# Editing a Minibinder Against an Olive Cadherin Domain-Containing Protein

The target was a cadherin domain-containing protein from Olea europaea subsp. europaea.

Target sequence: MGLIHVCLLNGSQVSLVLIDRSCGYLRFVDTVMKEFSFDPAKVAVTMKYVLNSDLPPITIKSDENVLSYMVLKDMSHDPAKYPIRIEVTTADIEKQPIALSIDVQSNEHGFH

Starting binder sequence: MIDEEEILKYLFWQLFKALSSVSDKKEKIKILYEFKKFAKKKNGPAYKVVISFIEDLIEQLESQ

Structure prediction before any mutation:
Amino acid sequence: MGLIHVCLLNGSQVSLVLIDRSCGYLRFVDTVMKEFSFDPAKVAVTMKYVLNSDLPPITIKSDENVLSYMVLKDMSHDPAKYPIRIEVTTADIEKQPIALSIDVQSNEHGFH
Amino acid sequence: MIDEEEILKYLFWQLFKALSSVSDKKEKIKILYEFKKFAKKKNGPAYKVVISFIEDLIEQLESQ
Repeated sequence: MGLIHVCLLNGSQVSLVLIDRSCGYLRFVDTVMKEFSFDPAKVAVTMKYVLNSDLPPITIKSDENVLSYMVLKDMSHDPAKYPIRIEVTTADIEKQPIALSIDVQSNEHGFH
Repeated sequence: MIDEEEILKYLFWQLFKALSSVSDKKEKIKILYEFKKFAKKKNGPAYKVVISFIEDLIEQLESQ
């Protein structure tokens, strides 16, 4: 099993990280959080990449999506493909979703 | 897992070959639905992964 070079884009920041081919979604997210010093208690990330100009961006949000990314990257034989754009949002915490629900739960402080 | 990754590579190769044969968004969506229908008749982890990938593409294309 091997390590794969993954290019991460956070605004104008570019970082190249090594990620295990068998990495699951949560470990992938943890790697991203550590690379950019994000506090997972305070933010959430969305990860997207573009295969080509004819298709819309693809989101990585599950173990299956990470596996798809790794396989597509292996098929390309190009270490520069496919940069992952990182989008950061403020996480509502102490709660829950909502409908998940409700939130992750939700309750007190306030803000959903 | 090597067998599942090779199956997944083949499925992506077939999918992108089919998608590249048309330029129109509506035709791409038709191809995605047909590929999904075919893949749902199969069993195995690779088919589940490609179905998830296809569903995300359909959602994105239909939201445009």

All structures and changes in binding described here were computed, and none was measured in an experiment.

## 1. K9M/L57I

In the starting binder, K9 on helix 1 lay against target V71, D74 and M75 and formed a salt bridge with D74, while L57 on helix 3 rested on target P56. The variant scored far below the starting design, which remained the current lead. It could not be placed reliably on the target. Losing the charge pair or introducing a β-branched side chain may have been responsible, but the effects were not separated.

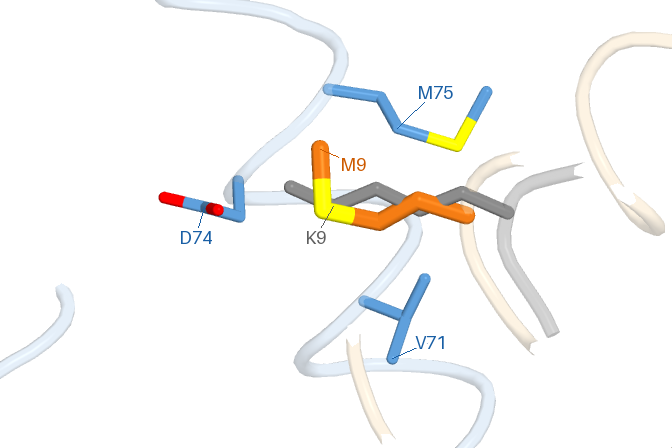
K9M is shown with target V71, D74 and M75, with the old side chain in gray, the new one in orange and target residues in blue. Only one of the repeated predictions is pictured each time, with dashes for its possible hydrogen bonds; the text goes by what most predictions agree on, which may be fewer bonds.

## 2. F53V/Q60G

On binder helix 3, F53 contacted target I58 and L72, and Q60 contacted target P56. Predicted binding was essentially unchanged, and neither edit was kept. V53 reached only I58, and G60 merely grazed P56. New hydrogen bonds, from binder S52 to target N65 and from binder D56 to the backbone of target T59, may have offset the lost packing.

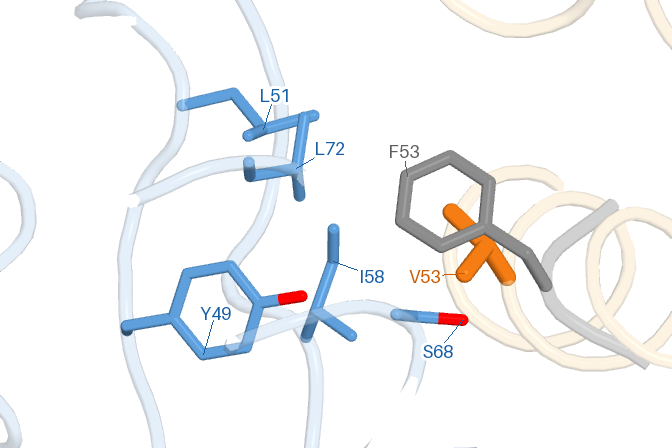
F53V is shown with target Y49, L51, I58, S68 and L72.

## 3. E5W/F12R

Binder E5 formed a salt bridge with target R21, and F12, also on helix 1, nestled among target S68, V71, L72 and M75. Together the edits were predicted to diminish binding sharply and were discarded. No dependable bound arrangement emerged. A charged arginine probably suited that largely nonpolar patch poorly, although the pair left the cause unresolved.

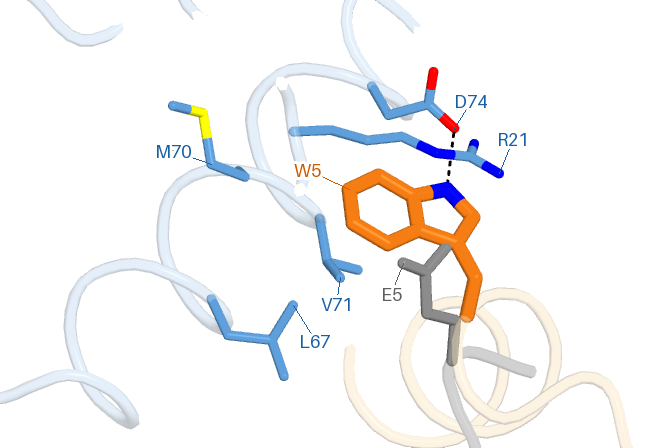
E5W is shown with target R21, L67, M70, V71 and D74.

## 4. P45R

P45, on binder helix 3, had no consistent contact with the target. The variant scored above the current lead and replaced it. R45 lightly brushed target D63, E64 and L67, while binder V49 gained packing against target S68 and binder S52 hydrogen-bonded to target N65. A positive charge plausibly complemented the acidic D63 and E64, and removing proline may have let the helix settle differently.

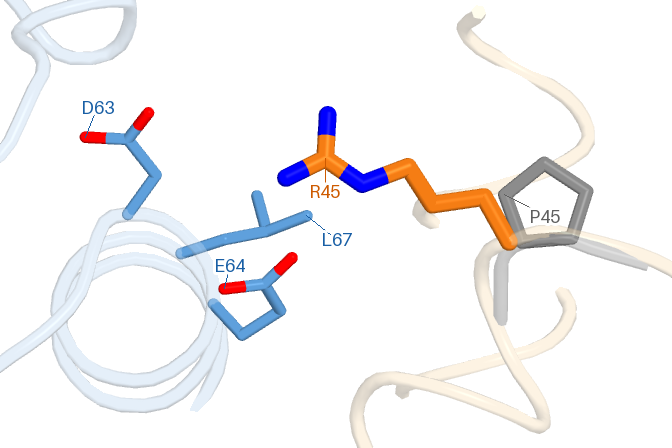
P45R is shown with target D63, E64 and L67.

## 5. F12S

The ring of binder F12 covered target S68, V71, L72 and M75. With serine there, the design scored far below the current lead, so F12 stayed. The modeled complex was too uncertain to assign contacts. A small polar side chain presumably left the hydrophobic patch uncovered.

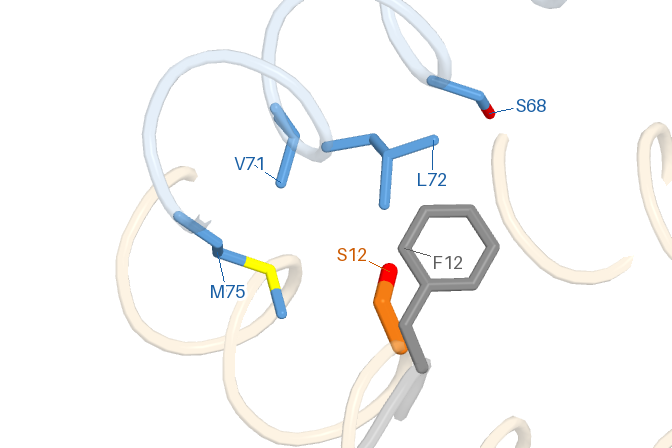
F12S is shown with target S68, V71, L72 and M75.

## 6. V49A

V49, on binder helix 3, sat against target E64 and S68. The edit was predicted to boost binding and joined P45R in the current lead. A49 retained only the E64 contact, but binder R45 now packed against target L67, and binder Q60 hydrogen-bonded to the backbone of target P57. Small, helix-favoring alanine may have allowed a closer fit, outweighing a new approach of binder K9 to the similarly charged target R21.

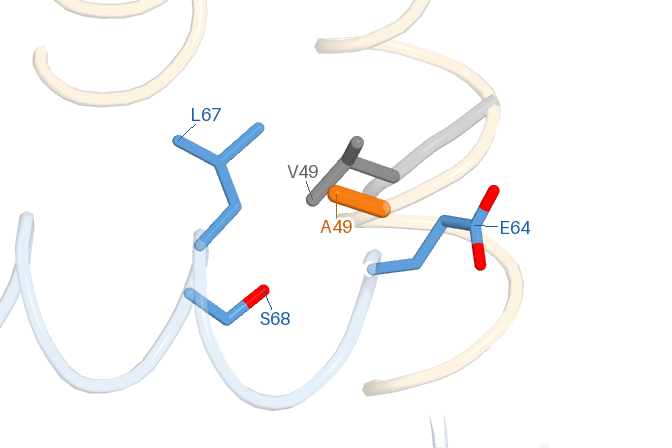
V49A is shown with target E64, L67 and S68.

## 7. L19M/Q64I

Binder L19 on helix 1 skimmed target L55, and Q64 at the binder's C-terminus skimmed target P56. This pair scored below the current lead and was dropped. M19 still only brushed L55, and I64 made no lasting contact. Binder F53 lost its packing with target L51, as did binder L57 with target I58, suggesting that changes at the rim had shifted helix 3.

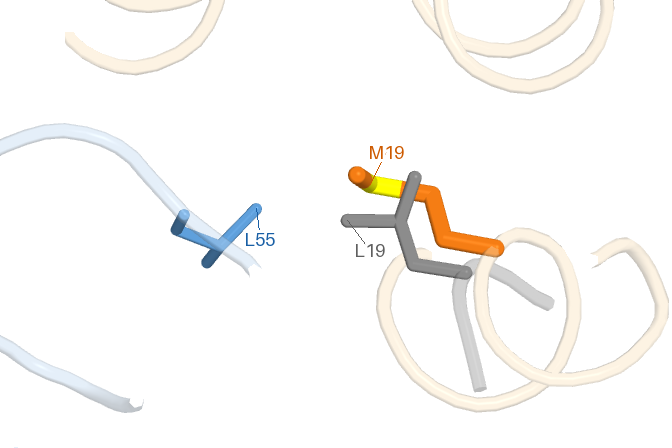
L19M is shown with target L55.

## 8. L61Q

L61, near the end of binder helix 3, leaned on target P56. A large loss of binding was predicted, and leucine was retained. Q61 made only glancing contact with target D54 and P56. Its polar amide was probably a poor substitute for leucine against the nonpolar proline ring.

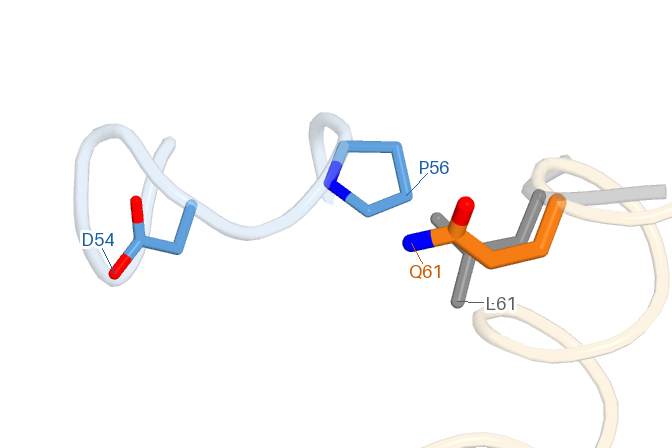
L61Q is shown with target D54 and P56.

## 9. E5I

In the current lead, E5 paired with target R21 and also touched target V71. The variant scored about level and was not adopted. I5 preserved the V71 contact without the salt bridge, and binder K9 no longer lay near target R21. The loss of an attraction may have been balanced by relief of a repulsion.

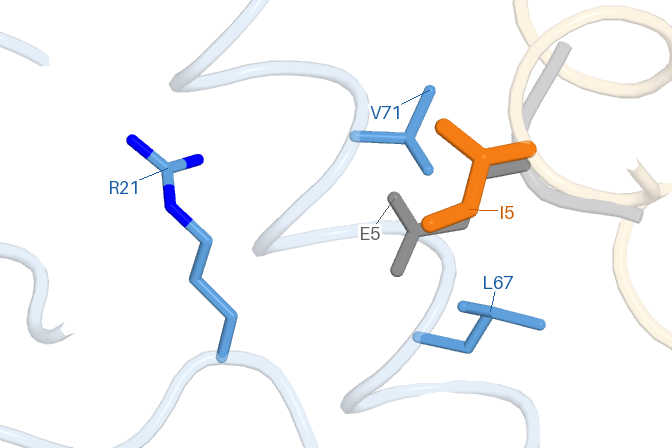
E5I is shown with target R21, L67 and V71.

## 10. F12Q/L57P

Binder F12 met target S68, V71, L72 and M75, while binder L57 met target P56 and I58. The double edit fell far below the current lead and was set aside. Modeling gave no trustworthy placement. Glutamine lacks the aromatic surface and proline tends to disrupt helices, so either could have contributed.

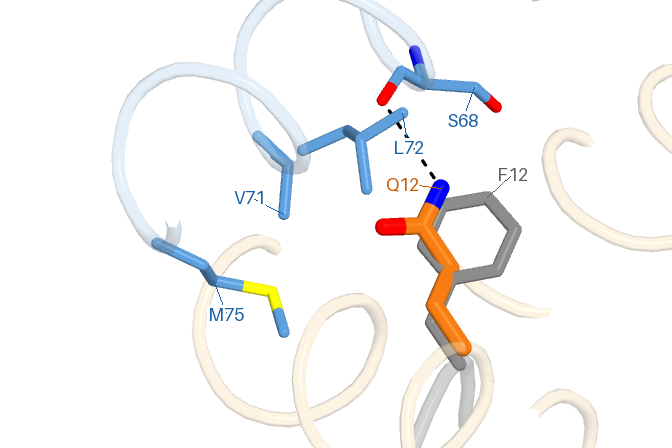
F12Q is shown with target S68, V71, L72 and M75.

## 11. E5Y

This edit again replaced binder E5, with its salt bridge to target R21 and its contact with target V71. Predicted binding hardly moved, and E5 remained. Y5 spread across target R21, L67, M70, V71 and D74 and hydrogen-bonded to the M70 backbone, while binder K9 was no longer close to R21. These gains apparently did no more than repay the lost salt bridge, so a larger footprint brought no advantage.

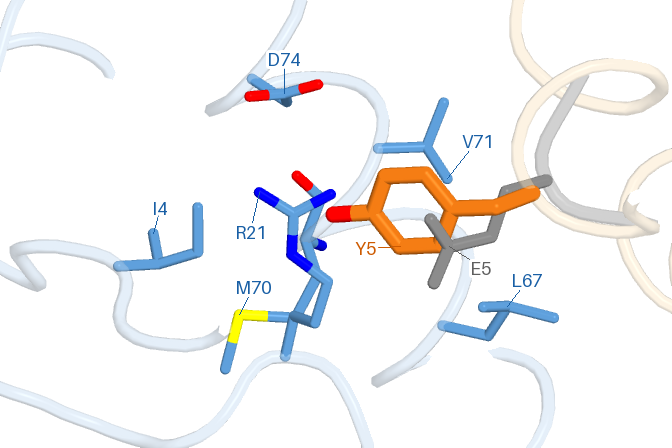
E5Y is shown with target I4, R21, L67, M70, V71 and D74.

## 12. K28Y

K28, on binder helix 2, only just reached target D54. Tyrosine was predicted to diminish binding greatly and was rejected. Y28 packed against target L55, while binder F53 lost contact with target L51. Removing a positive charge near D54 may have mattered, but the contacts did not explain so large a drop.

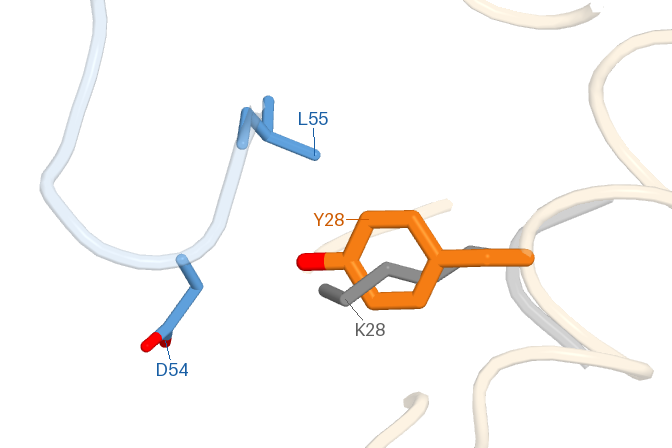
K28Y is shown with target D54 and L55.

## 13. F12L

Binder F12 spanned target S68, V71, L72 and M75. The leucine variant scored far below the current lead, which stood. L12 reached V71 and L72 but missed S68 and M75. Hydrophobicity alone therefore seemed insufficient, and the patch probably needed the breadth of the aromatic ring.

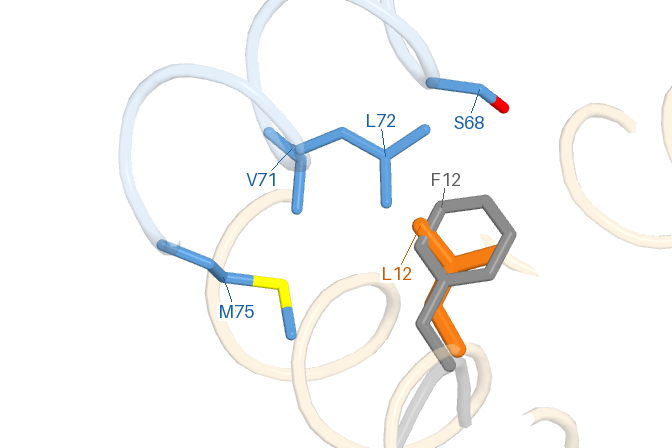
F12L is shown with target S68, V71, L72 and M75.

## 14. W13K/S52E

W13 on binder helix 1 grazed target M75, and S52 on binder helix 3 hydrogen-bonded to target N65. The pair was predicted to boost binding, and both edits entered the current lead. K13 packed against M75, while E52 hydrogen-bonded to target S62 and N65 and lay against target E64 despite their like charges.

Elsewhere, binder R45 gained a salt bridge with target E64 and binder D56 settled against target T59, although binder F53 lost target L51. The richer polar network plausibly helped, but neither edit could be credited alone.

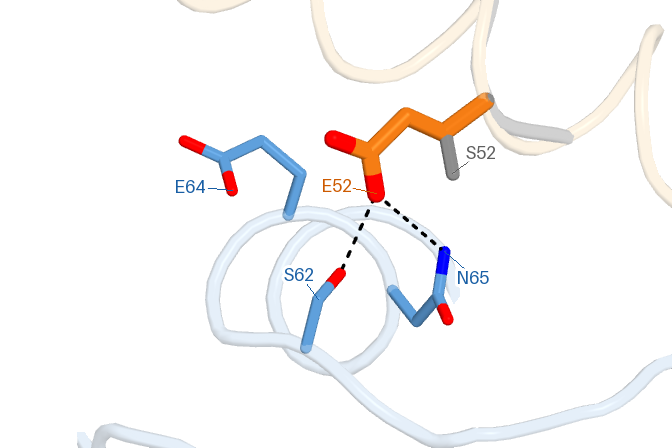
S52E is shown with target S62, E64 and N65.

## 15. E52D/L61T

Binder E52 bonded to target S62 and N65 and touched target E64, while binder L61 rested on target P56. Shortening both put the variant far below the current lead, and it was discarded. D52 lost the hydrogen bonds yet stayed near the negative E64, and T61 scarcely reached P56. The salt bridges from binder R45 and K48 to target E64 vanished, along with the bond from binder Q60 to target P57. Insufficient reach at either edited position could have accounted for this.

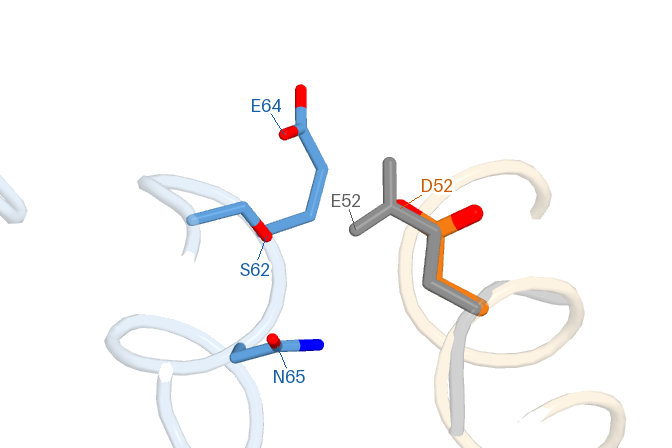
E52D is shown with target S62, E64 and N65.

## 16. R45W/A49K

Binder R45 hydrogen-bonded to the backbone of target D63, paired with target E64 and touched target L67. Binder A49 also sat against E64. These edits were predicted to diminish binding severely and were not carried forward. No credible binding geometry was found. Tryptophan could not supply the salt bridge, and lysine may have crowded a site where alanine had scored above valine.

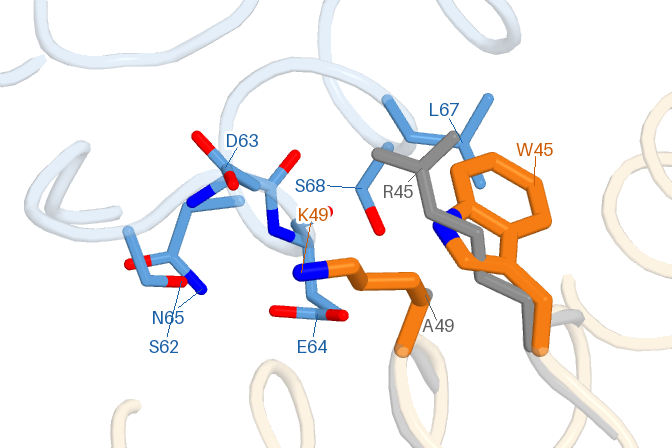
R45W/A49K is shown laid onto the earlier design's pose, with target S62, D63, E64, N65, L67 and S68.

## 17. Q60G

Binder Q60 lay against target P56 and hydrogen-bonded to the backbone of target P57. The variant scored on a par with the current lead, which was retained. G60 only brushed P56, and binder D56 lost a hydrogen bond and packing with target T59. Binder F53 regained target L51, which may have compensated.

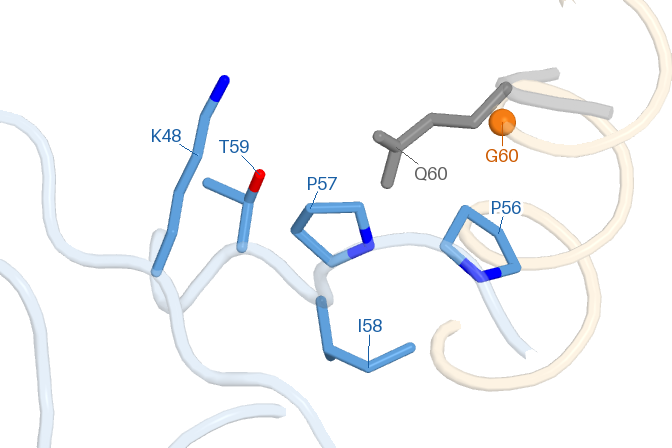
Q60G is shown with target K48, P56, P57, I58 and T59.

## The final design and the target's preferences

The best design was variant 14, carrying W13K/P45R/V49A/S52E. It scored far above the starting design, and its interface was modeled with confidence.

Final binder sequence: MIDEEEILKYLFKQLFKALSSVSDKKEKIKILYEFKKFAKKKNGRAYKAVIEFIEDLIEQLESQ

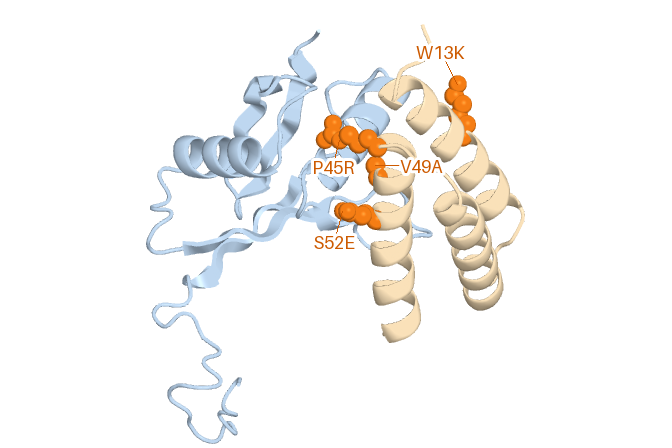
The final complex is shown with the target in pale blue, the binder in pale orange and the side chains that differ from the start as orange spheres.

The predictions favored a binder that gripped the target with helices 1 and 3. On helix 1, the clearest preference was for aromatic F12 over target S68, V71, L72 and M75, flanked by binder L8 and F16 and by K9, which paired with target D74. On helix 3, nonpolar L57 and L61 covered the region around target P56. The target's polar stretch from S62 to N65 was best matched by positive binder R45 and K48, a small A49 and a long hydrogen-bonding E52, whose apparent benefit came only alongside K13.

Binder positions 5 and 60 tolerated change without predicted gain, as did position 53 when valine accompanied G60. The predictions argued against smaller or polar residues at binder position 12, a polar residue at 61 and tyrosine at 28. Less certainly, because the evidence came from paired edits, they also disfavored removing the positive charge at 9 or 45, enlarging 49, shortening E52 and replacing L57 with isoleucine or proline.